An arginine on a strand of the target sits amid a cluster of antibody contacts, met by aromatic rings, backbone hydrogen bonds and a glutamate. The target is Na(+)-translocating NADH-quinone reductase subunit B from Paraglaciecola, possibly just one domain of it, and the binder is an antibody Fv. All structures and outcomes here are computed predictions about the interface, untested by experiment.

Target sequence: MFTYELQSVTTQKPDIEVVTVESHEMSLYILRLTIASRKGVVFDKQTKRPAVFRSTEHIREVLSECNVAYAELIHLSPYDEMIGNGKSERAMVLPLFI

Starting design: VH: QVQLVQSGAEVKKPGASVKVSCKASGYTSDEYFINWMRQAPGQGLEWMGWIYVAFGEPTYADKFQGRVTFTLDTSISTAYMELSRLRSDDTAVYYCARTPTAPTPKYEVKWGQGTLVTVSS VL: DVVMTQSPLSLPVTLGQPASISCRSSQSLLDSGGFNYLHWYLQKPGQSPQLLIYLAEFRAWGVPDRFSGSGSGTDFTLKISRVEAEDVGVYYCMQELQTPHTFGQGTKLEIK

The predicted pose of the binder on its target:
């Protein structure tokens, strides 16, 4: 798995094959990108963690000057998490317009 | 649920090394950090660093750089912390803790039970 | 390193009464996404720490709603609306904005 540093993405404005937005409860979003067939998570250099966004609108602003071929929104299942299955690999995947 | 079970208490002489294990059960992904903290008797908590499980990439607090090594054996879901050149002020309970890479609403943090390391001359 | 300063360090409280703990950081804990990387932990006697509040304001899974967190930037507060006997222990604030991650000194809550 690859990592993409947030500021590098915003300054370099790469062509992006897939934008994957991972949605969590309470309007917390994680950004994953596929660039040159390499899927990776967008990291914040300061925290050394995945960058966290409050809205898809903020993500659109960050990526506004990138060429994006496809975007999707992934929701984790709250039911699987509540019943103690651990992290669920099942997610709802929806198209996202960026 | 995830549980972290640490190795048992250790008594060491100054100058020796100690290696503490932290075995996880219930893992379903590798999108976690394993953190290492310590707590001297009657004192507060101190972060020593962490290791990103997906790549085995450690980050060490500057205070411990050069004396501590974090490793993983993913085949048995176990993380290790090795601290070398021990001195008496390294006497503490050492904790591992699993934190998700993303601080999301299902942010589950689990701590091991702690491992007492006593360094005495 | 980011210095975390808690007050008070000792907090005797009567059962059923509210309690409030303050945490101040030497630098802003607000990230570019608008989240404060400040967490609250409780270490009950003889136990490992357990997460109460993450990102300054969100209750961890299973934490009762009498616990709440607030604040932004450098000043943060943990509140317990009605203290119960099981709330006894040492409360720590902790920052995760930058490495090394750092803890406050701890606040020992006791029933008087």
């Amino acid at each position: 798995m690859f990592t993409y540093e947030l500021q590098s993405v915003t300054t370099q404005k790469p062509d992006i094959e897939v934008v994957t937005v991972e949605s969590h409860e309470m309007s917390l979003y994680i950004l994953r990108l596929t660039i040159a067939s390499r899927k990776g998570v967008v990291f914040d250099k300061q925290t050394k963690r995945p960058a966290v966004f409050r809205s898809t609108e903020h993500i659109r602003e960050v990526l506004s000057e990138c060429n994006v071929a496809y975007a999707e929104l992934i929701h984790l299942s709250p039911y699987d998490e509540m019943i103690g299955n651990g992290k669920s690999e099942r997610a709802m995947v929806l198209p996202l317009f960026i | 649920q995830v549980q972290l079970v640490q190795s048992g208490a250790e008594v060491k002489k100054p100058g020796a090394s100690v290696k503490v294990s932290c075995k996880a059960s219930g893992y379903t992904s590798d999108e976690y950090f394993i953190n290492w903290m310590r707590q001297a008797p009657g004192q507060g908590l101190e972060w020593m660093g962490w290791i990103y499980v997906a790549f085995g990439e450690p980050t060490y607090a500057d205070k411990f750089q050069g004396r501590v090594t974090f490793t993983l054996d993913t085949s048995i879901s176990t993380a290790y912390m090795e601290l070398s050149r021990l001195r008496s002020d390294d006497t503490a309970v050492y904790y591992c803790a699993r934190t998700p890479t993303a601080p999301t609403p299902k942010y589950e943090v689990k701590w091991g039970q702690g491992t007492l390391v006593t360094v005495s001359s | 390193d980011v210095v975390m300063t808690q007050s008070p360090l000792s907090l005797p409280v009567t059962l059923g009464q509210p309690a409030s703990i303050s945490c101040r950081s030497s630098q802003s804990l607000l990230d570019s996404g608008g989240f404060n990387y400040l967490h609250w932990y409780l270490q009950k006697p003889g136990q490992s720490p357990q997460l109460l509040i993450y990102l300054a304001e969100f209750r961890a899974w299973g934490v009762p709603d009498r616990f709440s967190g607030s604040g932004s930037g450098t000043d943060f507060t943990l509140k317990i609306s009605r203290v119960e006997a099981e709330d006894v222990g040492v409360y720590y604030c902790m920052q995760e904005l930058q490495t090394p991650h750092t803890f406050g000194q701890g606040t020992k809550l006791e029933i008087k």

Numbering runs sequentially along each chain, which makes that arginine Arg49. Each step is compared with the incumbent, the best design so far.

## Step 1: Light-chain Glu96

Q: Light-chain Glu96, in CDR-L3, forms a salt bridge with target Arg49. What happens with Glu96 to Asn?

A: The variant is inferior by the score, and it cannot be placed reliably on the target. Asparagine is shorter and uncharged, so losing the charge pairing is the likely cause.

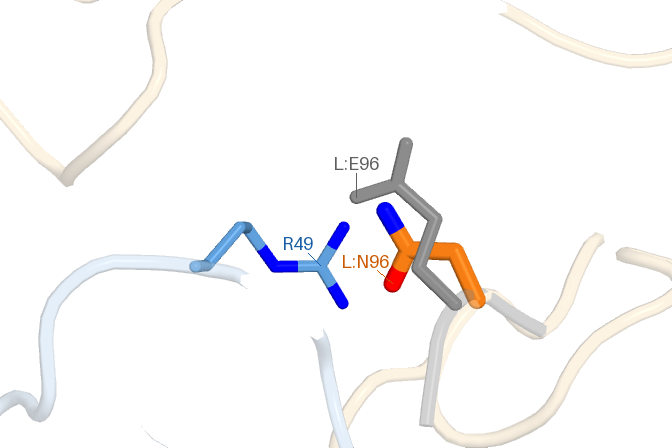
Light-chain Glu96 to Asn beside target Arg49, with the old side chain gray, the new one orange and the target blue. Dashes in these pictures mark polar contacts in a single prediction; the text follows the consensus of the predictions, so the two can differ.

## Step 2: Heavy-chain Pro100

Q: In CDR-H3, heavy-chain Pro100 hydrogen-bonds to target Arg49 through its backbone. How does Pro100 to Asp fare?

A: It is about level by the score, and the incumbent stays. The backbone bond survives, and the added negative charge forms no salt bridge, suggesting that the main chain does the work here.

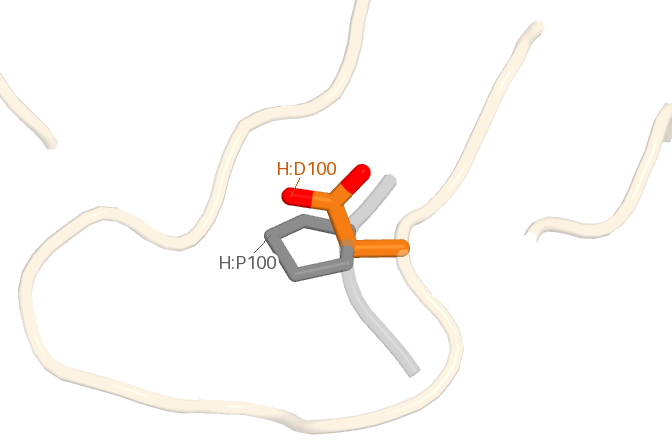
Heavy-chain Pro100 to Asp, with no target residue near enough to draw.

## Step 3: Heavy-chain Thr101

Q: Next door, heavy-chain Thr101 makes its own backbone hydrogen bond to target Arg49 and rests against Pro50. What does Thr101 to Val do?

A: The score hardly moves, so threonine remains. Valine has a similar branched shape and keeps both contacts, which implies that the hydroxyl contributes little.

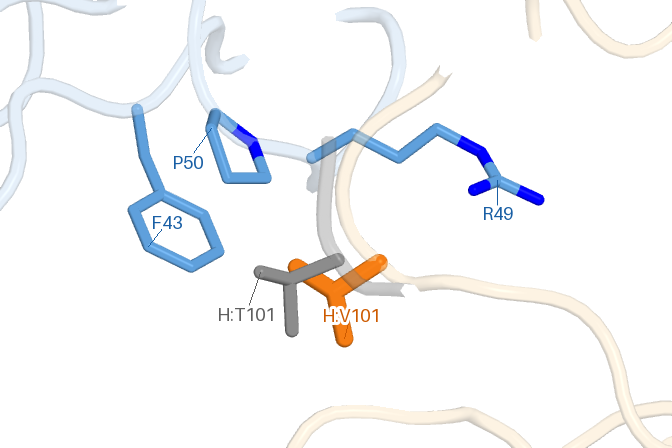
Heavy-chain Thr101 to Val, with target Phe43, Arg49 and Pro50.

## Step 4: Light-chain Gln98

Q: Light-chain Gln98, in CDR-L3, hydrogen-bonds to Gln46 in a target loop. What follows from Gln98 to Thr?

A: The two designs are comparable by the score, and the edit is set aside. Threonine lies against target Gln46 without the hydrogen bond. That bond may be worth little, since water can also satisfy a glutamine.

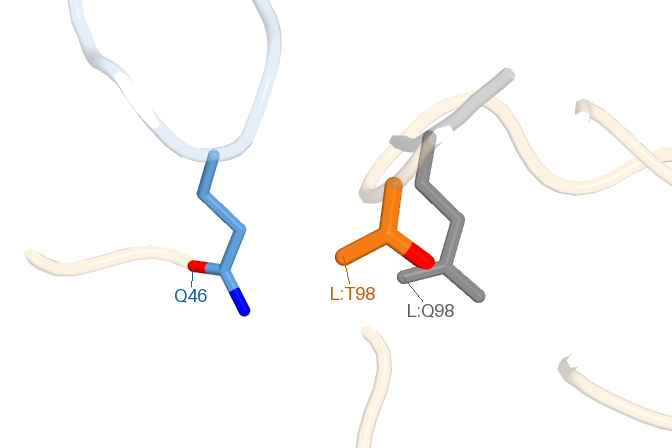
Light-chain Gln98 to Thr beside target Gln46.

## Step 5: Light-chain Leu97

Q: In the same loop, light-chain Leu97 only grazes target Gln46 and Thr47. How does Leu97 to Val compare?

A: It roughly ties with the incumbent, which stays. Valine brushes the same pair, so this marginal contact seems indifferent to the trim. Heavy-chain Thr101 loses its backbone bond to target Arg49 at no evident cost.

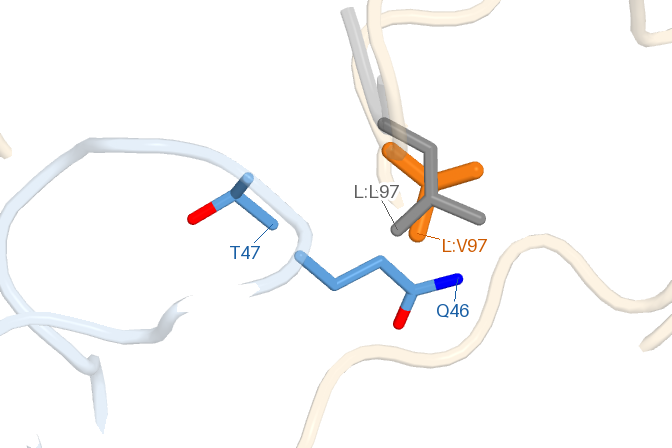
Light-chain Leu97 to Val near target Gln46 and Thr47.

## Step 6: Light-chain Phe35

Q: The ring of light-chain Phe35, in CDR-L1, lies against target Leu28 and Arg54. What comes of Phe35 to Val?

A: Valine is superior by the score, and this design becomes the incumbent. The new side chain contacts target Val52 and Arg54, while light-chain Phe58 takes up target Leu28. Heavy-chain Pro103 gains a backbone hydrogen bond to target His24, and heavy-chain Pro105 leaves target Met26. A smaller residue may let the surrounding loops settle more comfortably.

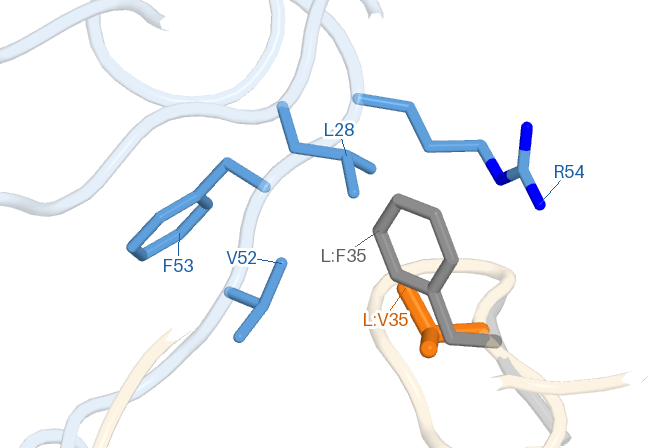
Light-chain Phe35 to Val, with target Leu28, Val52, Phe53 and Arg54.

## Step 7: Heavy-chain Pro105

Q: Heavy-chain Pro105, in CDR-H3, now sits against the target loop residues Leu76 and Ser77. What is the effect of Pro105 to Leu?

A: By the score, the result is inferior. Leucine meets target Glu25 and Pro78 instead. Proline's ring restricts the backbone, and that restraint may help hold this part of CDR-H3 in place.

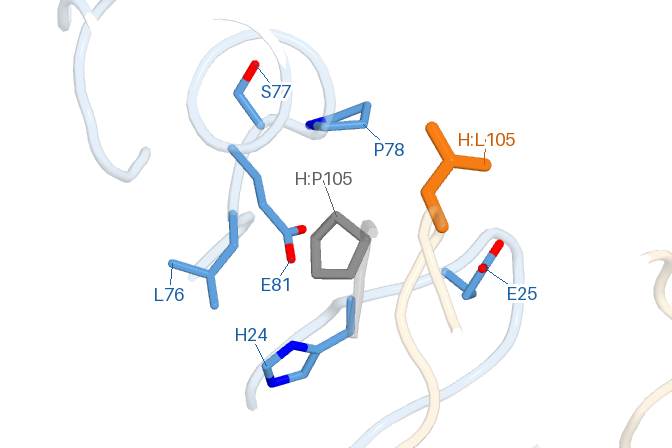
Heavy-chain Pro105 to Leu among target residues including Glu25, Leu76, Ser77 and Pro78.

## Step 8: Light-chain Leu55

Q: Light-chain Leu55, in CDR-L2, makes only glancing contact with target Leu28. Where does Leu55 to Gly land?

A: It is far inferior by the score, and no dependable binding arrangement emerges. So faint a contact does not explain the drop. Leucine may support neighboring binder loops, whereas glycine would leave a gap and loosen the backbone.

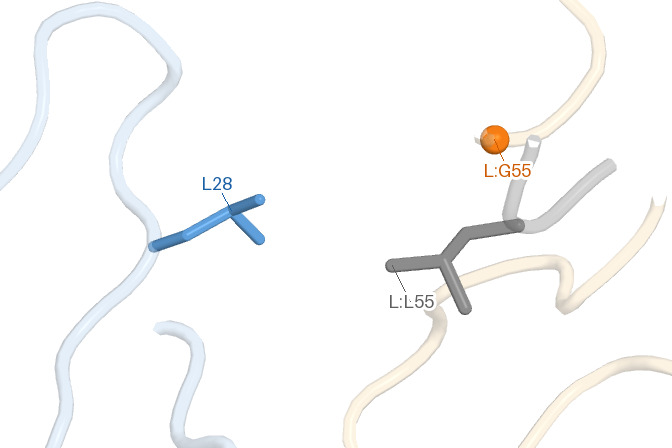
Light-chain Leu55 to Gly near target Leu28.

## Step 9: Heavy-chain Pro103

Q: Besides its backbone bond to target His24, heavy-chain Pro103 in CDR-H3 nestles against target Leu28 and Val52. How does Pro103 to Leu turn out?

A: This design is inferior by the score. Leucine contacts target Arg49 in place of those three partners, and heavy-chain Ala102 loses target Ile30. In this incumbent, the larger side chain apparently fits poorly where proline sat.

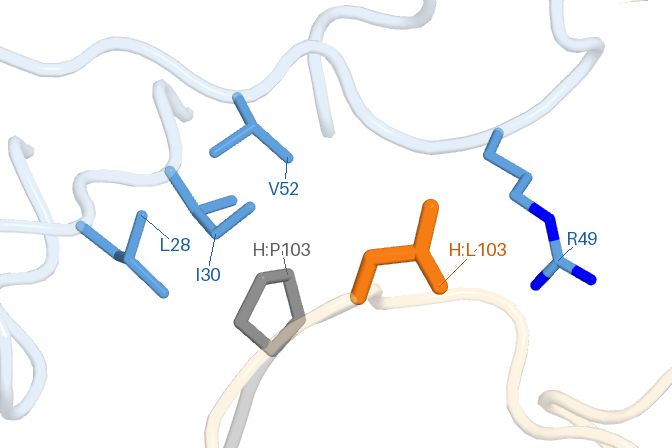
Heavy-chain Pro103 to Leu, with target Leu28, Ile30, Arg49 and Val52.

## Step 10: Heavy-chain Lys106

Q: Further along CDR-H3, heavy-chain Lys106 leans on Glu81 in a target helix. Does Lys106 to Arg change anything?

A: The score is essentially unchanged, and lysine stays. Arginine lies against target Pro78 and hydrogen-bonds to its backbone. One long, positive side chain seems to replace another, trading contacts of similar value.

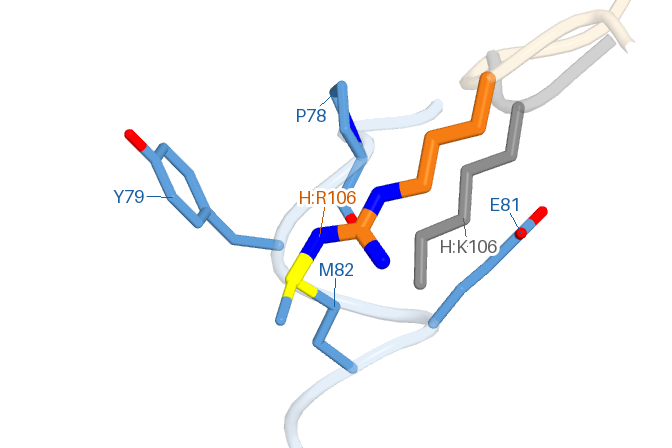
Heavy-chain Lys106 to Arg, with target Pro78, Tyr79, Glu81 and Met82.

## Step 11: Heavy-chain Pro105 again

Q: Heavy-chain Pro105 still rests on target Leu76 and Ser77. What about Pro105 to Gln?

A: Glutamine is inferior by the score. It merely skims target His24, and three heavy-chain contacts with the target disappear: Phe33 with Arg49, Phe55 with Thr3, and Thr101 with Pro50. With both a polar and a nonpolar replacement falling behind, proline's shape looks like the relevant feature.

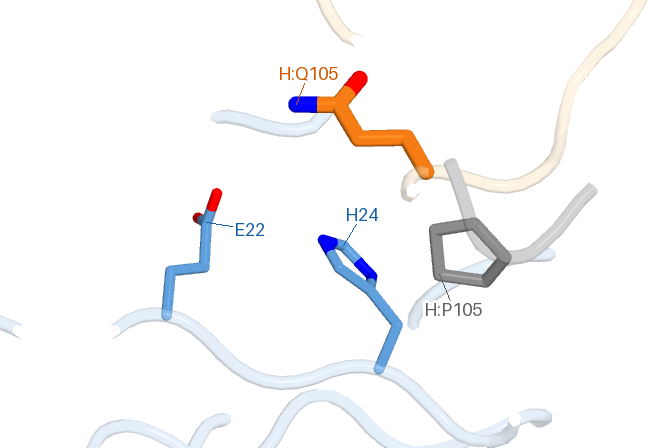
Heavy-chain Pro105 to Gln near target Glu22 and His24, with the old binder laid onto the new pose.

## Step 12: Heavy-chain Pro103 again

Q: Heavy-chain Pro103 engages target His24, Leu28 and Val52. How does the design respond to Pro103 to Thr?

A: By the score it is far inferior, and its position on the target becomes uncertain. Threonine is close to proline in size, so bulk alone is an unlikely explanation. Losing the ring while bringing a hydroxyl to a nonpolar patch may be responsible.

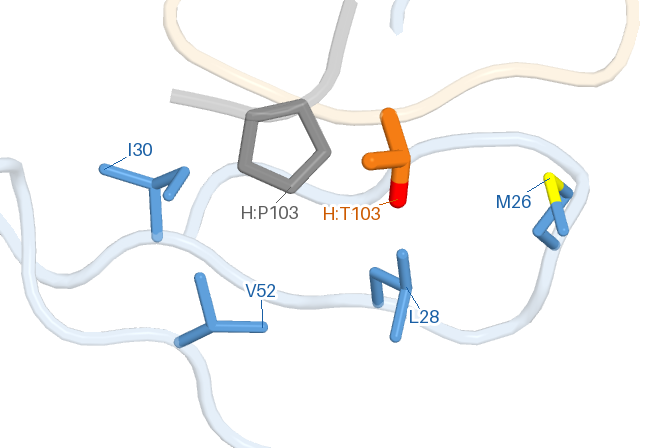
Heavy-chain Pro103 to Thr, with target Met26, Leu28, Ile30 and Val52.

## Step 13: Light-chain Phe58

Q: Light-chain Phe58, in CDR-L2, covers target Met26 and Leu28. What does Phe58 to Asn bring?

A: The variant is far inferior by the score. Asparagine finds no lasting partner on the target, the binder shifts, and light-chain Val35 loses target Val52. A small polar amide is probably a poor cover for these greasy side chains.

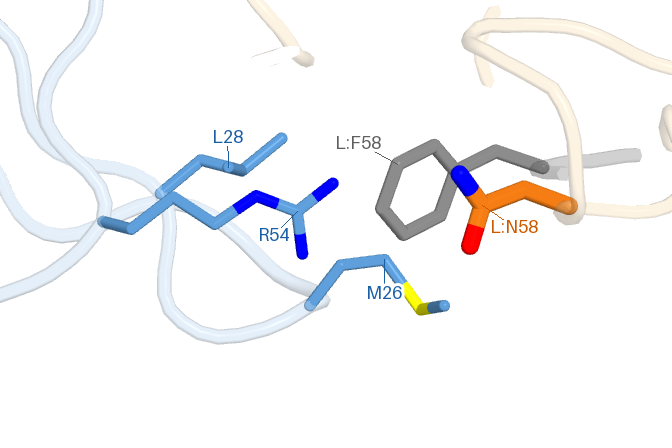
Light-chain Phe58 to Asn, with target Met26, Leu28 and Arg54.

## Step 14: Light-chain Gly33

Q: Light-chain Gly33, in CDR-L1, is just within reach of target Val52, Arg54 and His58. What happens with Gly33 to Leu?

A: The design is superior by the score and takes over as incumbent, with light-chain Val35 retained. Leucine reaches target Leu6 and His58, both helical, and the loop residues Ala51 and Phe53. It likely fills a mostly nonpolar space that glycine left empty, outweighing the lost contact between light-chain Phe58 and target Met26.

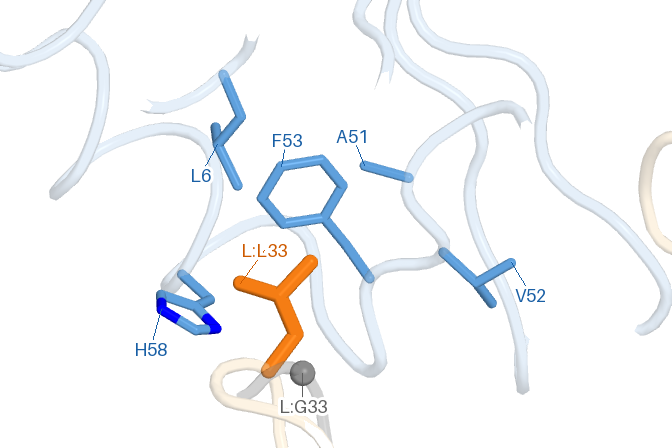
Light-chain Gly33 to Leu, with target Leu6, Ala51, Val52, Phe53 and His58.

## Step 15: Heavy-chain Pro103 in a new setting

Q: In this incumbent, heavy-chain Pro103 touches target His24, Leu28 and Val52 and keeps its backbone bond to His24. How does Pro103 to Leu fare now?

A: This time it is about even by the score, and proline stays. Leucine again meets target Arg49, but the binder repositions. Heavy-chain Pro100 gains a backbone bond to target Arg49, and heavy-chain Thr104 picks up target His24 and Ile30. These gains may offset the contacts that heavy-chain Tyr52, Phe55 and Pro105 lose with target Phe43, Thr3 and Leu76, respectively. An edit's cost can evidently depend on its background.

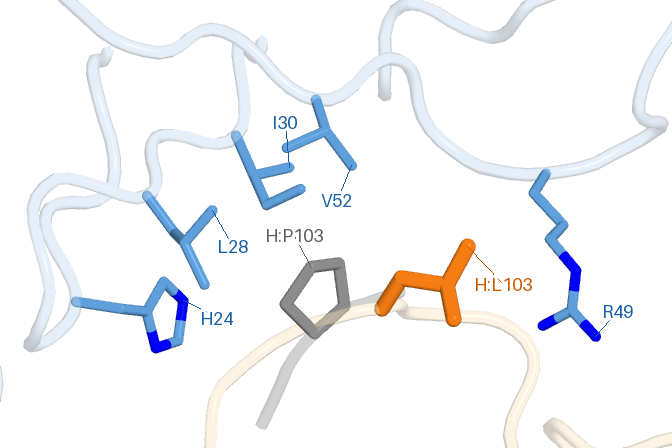
Heavy-chain Pro103 to Leu, with target His24, Leu28, Ile30, Arg49 and Val52.

## Step 16: An aromatic at heavy-chain 103

Q: With heavy-chain Pro103 still against target His24, Leu28 and Val52, what does Pro103 to Tyr do?

A: Tyrosine is inferior by the score. It touches target Val52 and Arg49 and hydrogen-bonds to the arginine, as the heavy-chain Pro100 backbone now does too. However, heavy-chain Ala102 loses target Ile30, and light-chain Tyr37 loses Arg49. The added contacts apparently cannot make up for proline's compact fit.

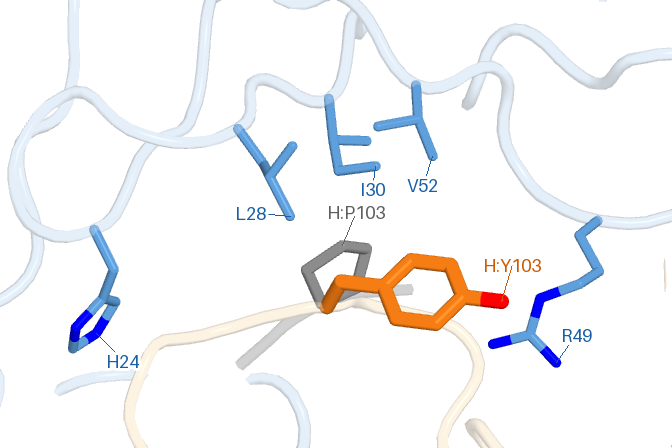
Heavy-chain Pro103 to Tyr, with target His24, Leu28, Ile30, Arg49 and Val52.

## Step 17: Heavy-chain Phe33

Q: Heavy-chain Phe33, in CDR-H1, lies against target Arg49. How does Phe33 to Ile compare?

A: Isoleucine is superior by the score and joins the incumbent. It keeps the contact while others form: heavy-chain Tyr52 hydrogen-bonds to the backbone of target Lys48, heavy-chain Ala54 meets target Met1, and the heavy-chain Pro100 backbone bonds to Arg49. Heavy-chain Phe55 loses target Thr3, and light-chain Tyr37 leaves Arg49. Less bulk may give the heavy chain room to make those hydrogen bonds.

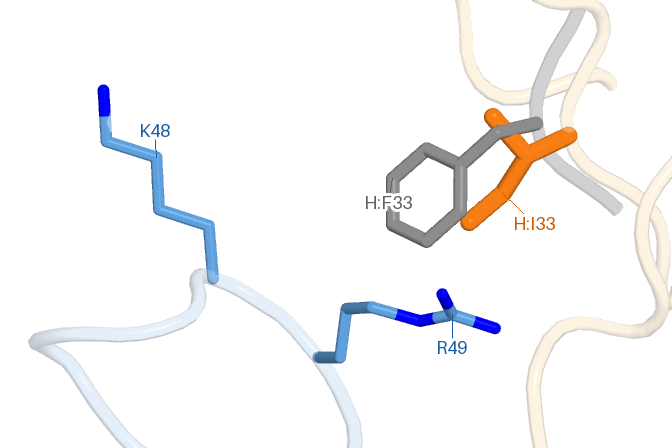
Heavy-chain Phe33 to Ile beside target Lys48 and Arg49.

## Step 18: Light-chain Phe58 again

Q: Light-chain Phe58 now rests on the target strand residues Ser27 and Leu28. What follows from Phe58 to Ile?

A: The two are on a par by the score, so phenylalanine remains. Isoleucine contacts target Met26 and Leu28, and heavy-chain Pro105 gains target His24. Set beside the asparagine result, this suggests that nonpolar bulk matters more here than an aromatic ring.

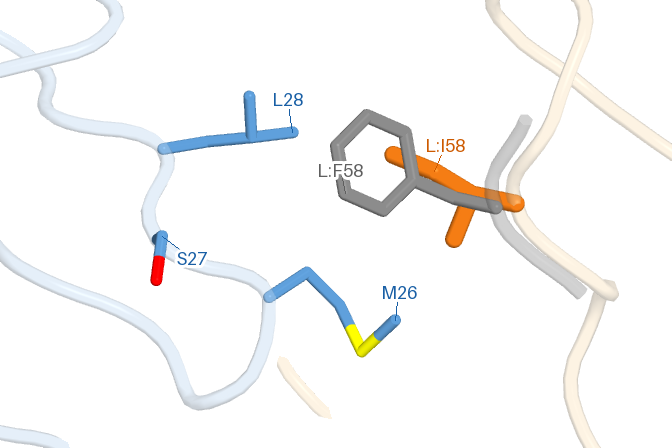
Light-chain Phe58 to Ile, with target Met26, Ser27 and Leu28.

## The final design and what the predictions favor

The best design is the incumbent from step 17, far superior to the start by the score and with a confidently predicted interface. It carries light-chain Phe35 to Val, light-chain Gly33 to Leu and heavy-chain Phe33 to Ile.

Final design: VH: QVQLVQSGAEVKKPGASVKVSCKASGYTSDEYIINWMRQAPGQGLEWMGWIYVAFGEPTYADKFQGRVTFTLDTSISTAYMELSRLRSDDTAVYYCARTPTAPTPKYEVKWGQGTLVTVSS VL: DVVMTQSPLSLPVTLGQPASISCRSSQSLLDSLGVNYLHWYLQKPGQSPQLLIYLAEFRAWGVPDRFSGSGSGTDFTLKISRVEAEDVGVYYCMQELQTPHTFGQGTKLEIK

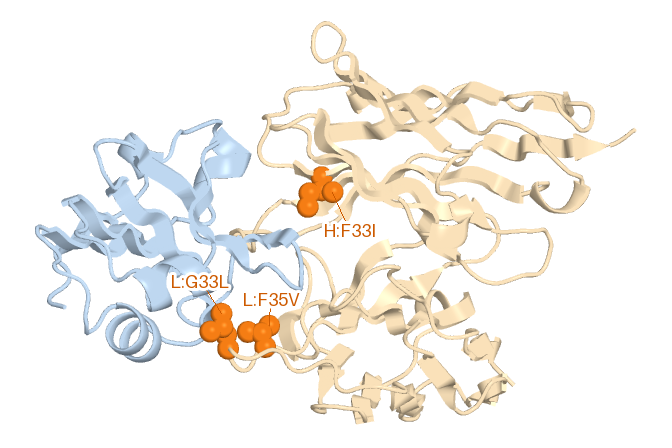
The final complex, with the target pale blue, the binder pale orange and side chains that differ from the start as orange spheres.

The predictions favor a binder that surrounds target Arg49. Light-chain Glu96 supplies the opposite charge, heavy-chain Ile33 and Trp50 provide packing, and heavy-chain positions 100 and 101 offer backbone hydrogen bonds that survive the side-chain swaps tried there.

Nearby, they favor nonpolar side chains of suitable size: leucine at light-chain 33 for the patch around target Phe53, valine at light-chain 35 against target Val52, and phenylalanine or isoleucine at light-chain 58 over target Leu28. Proline is preferred at heavy-chain 105 and unbeaten at 103, although leucine matches it there in one background.

The edits to avoid are those that remove the charge at light-chain 96, strip light-chain Leu55 down to glycine, or put polar side chains at light-chain 58 or heavy-chain 103 and 105.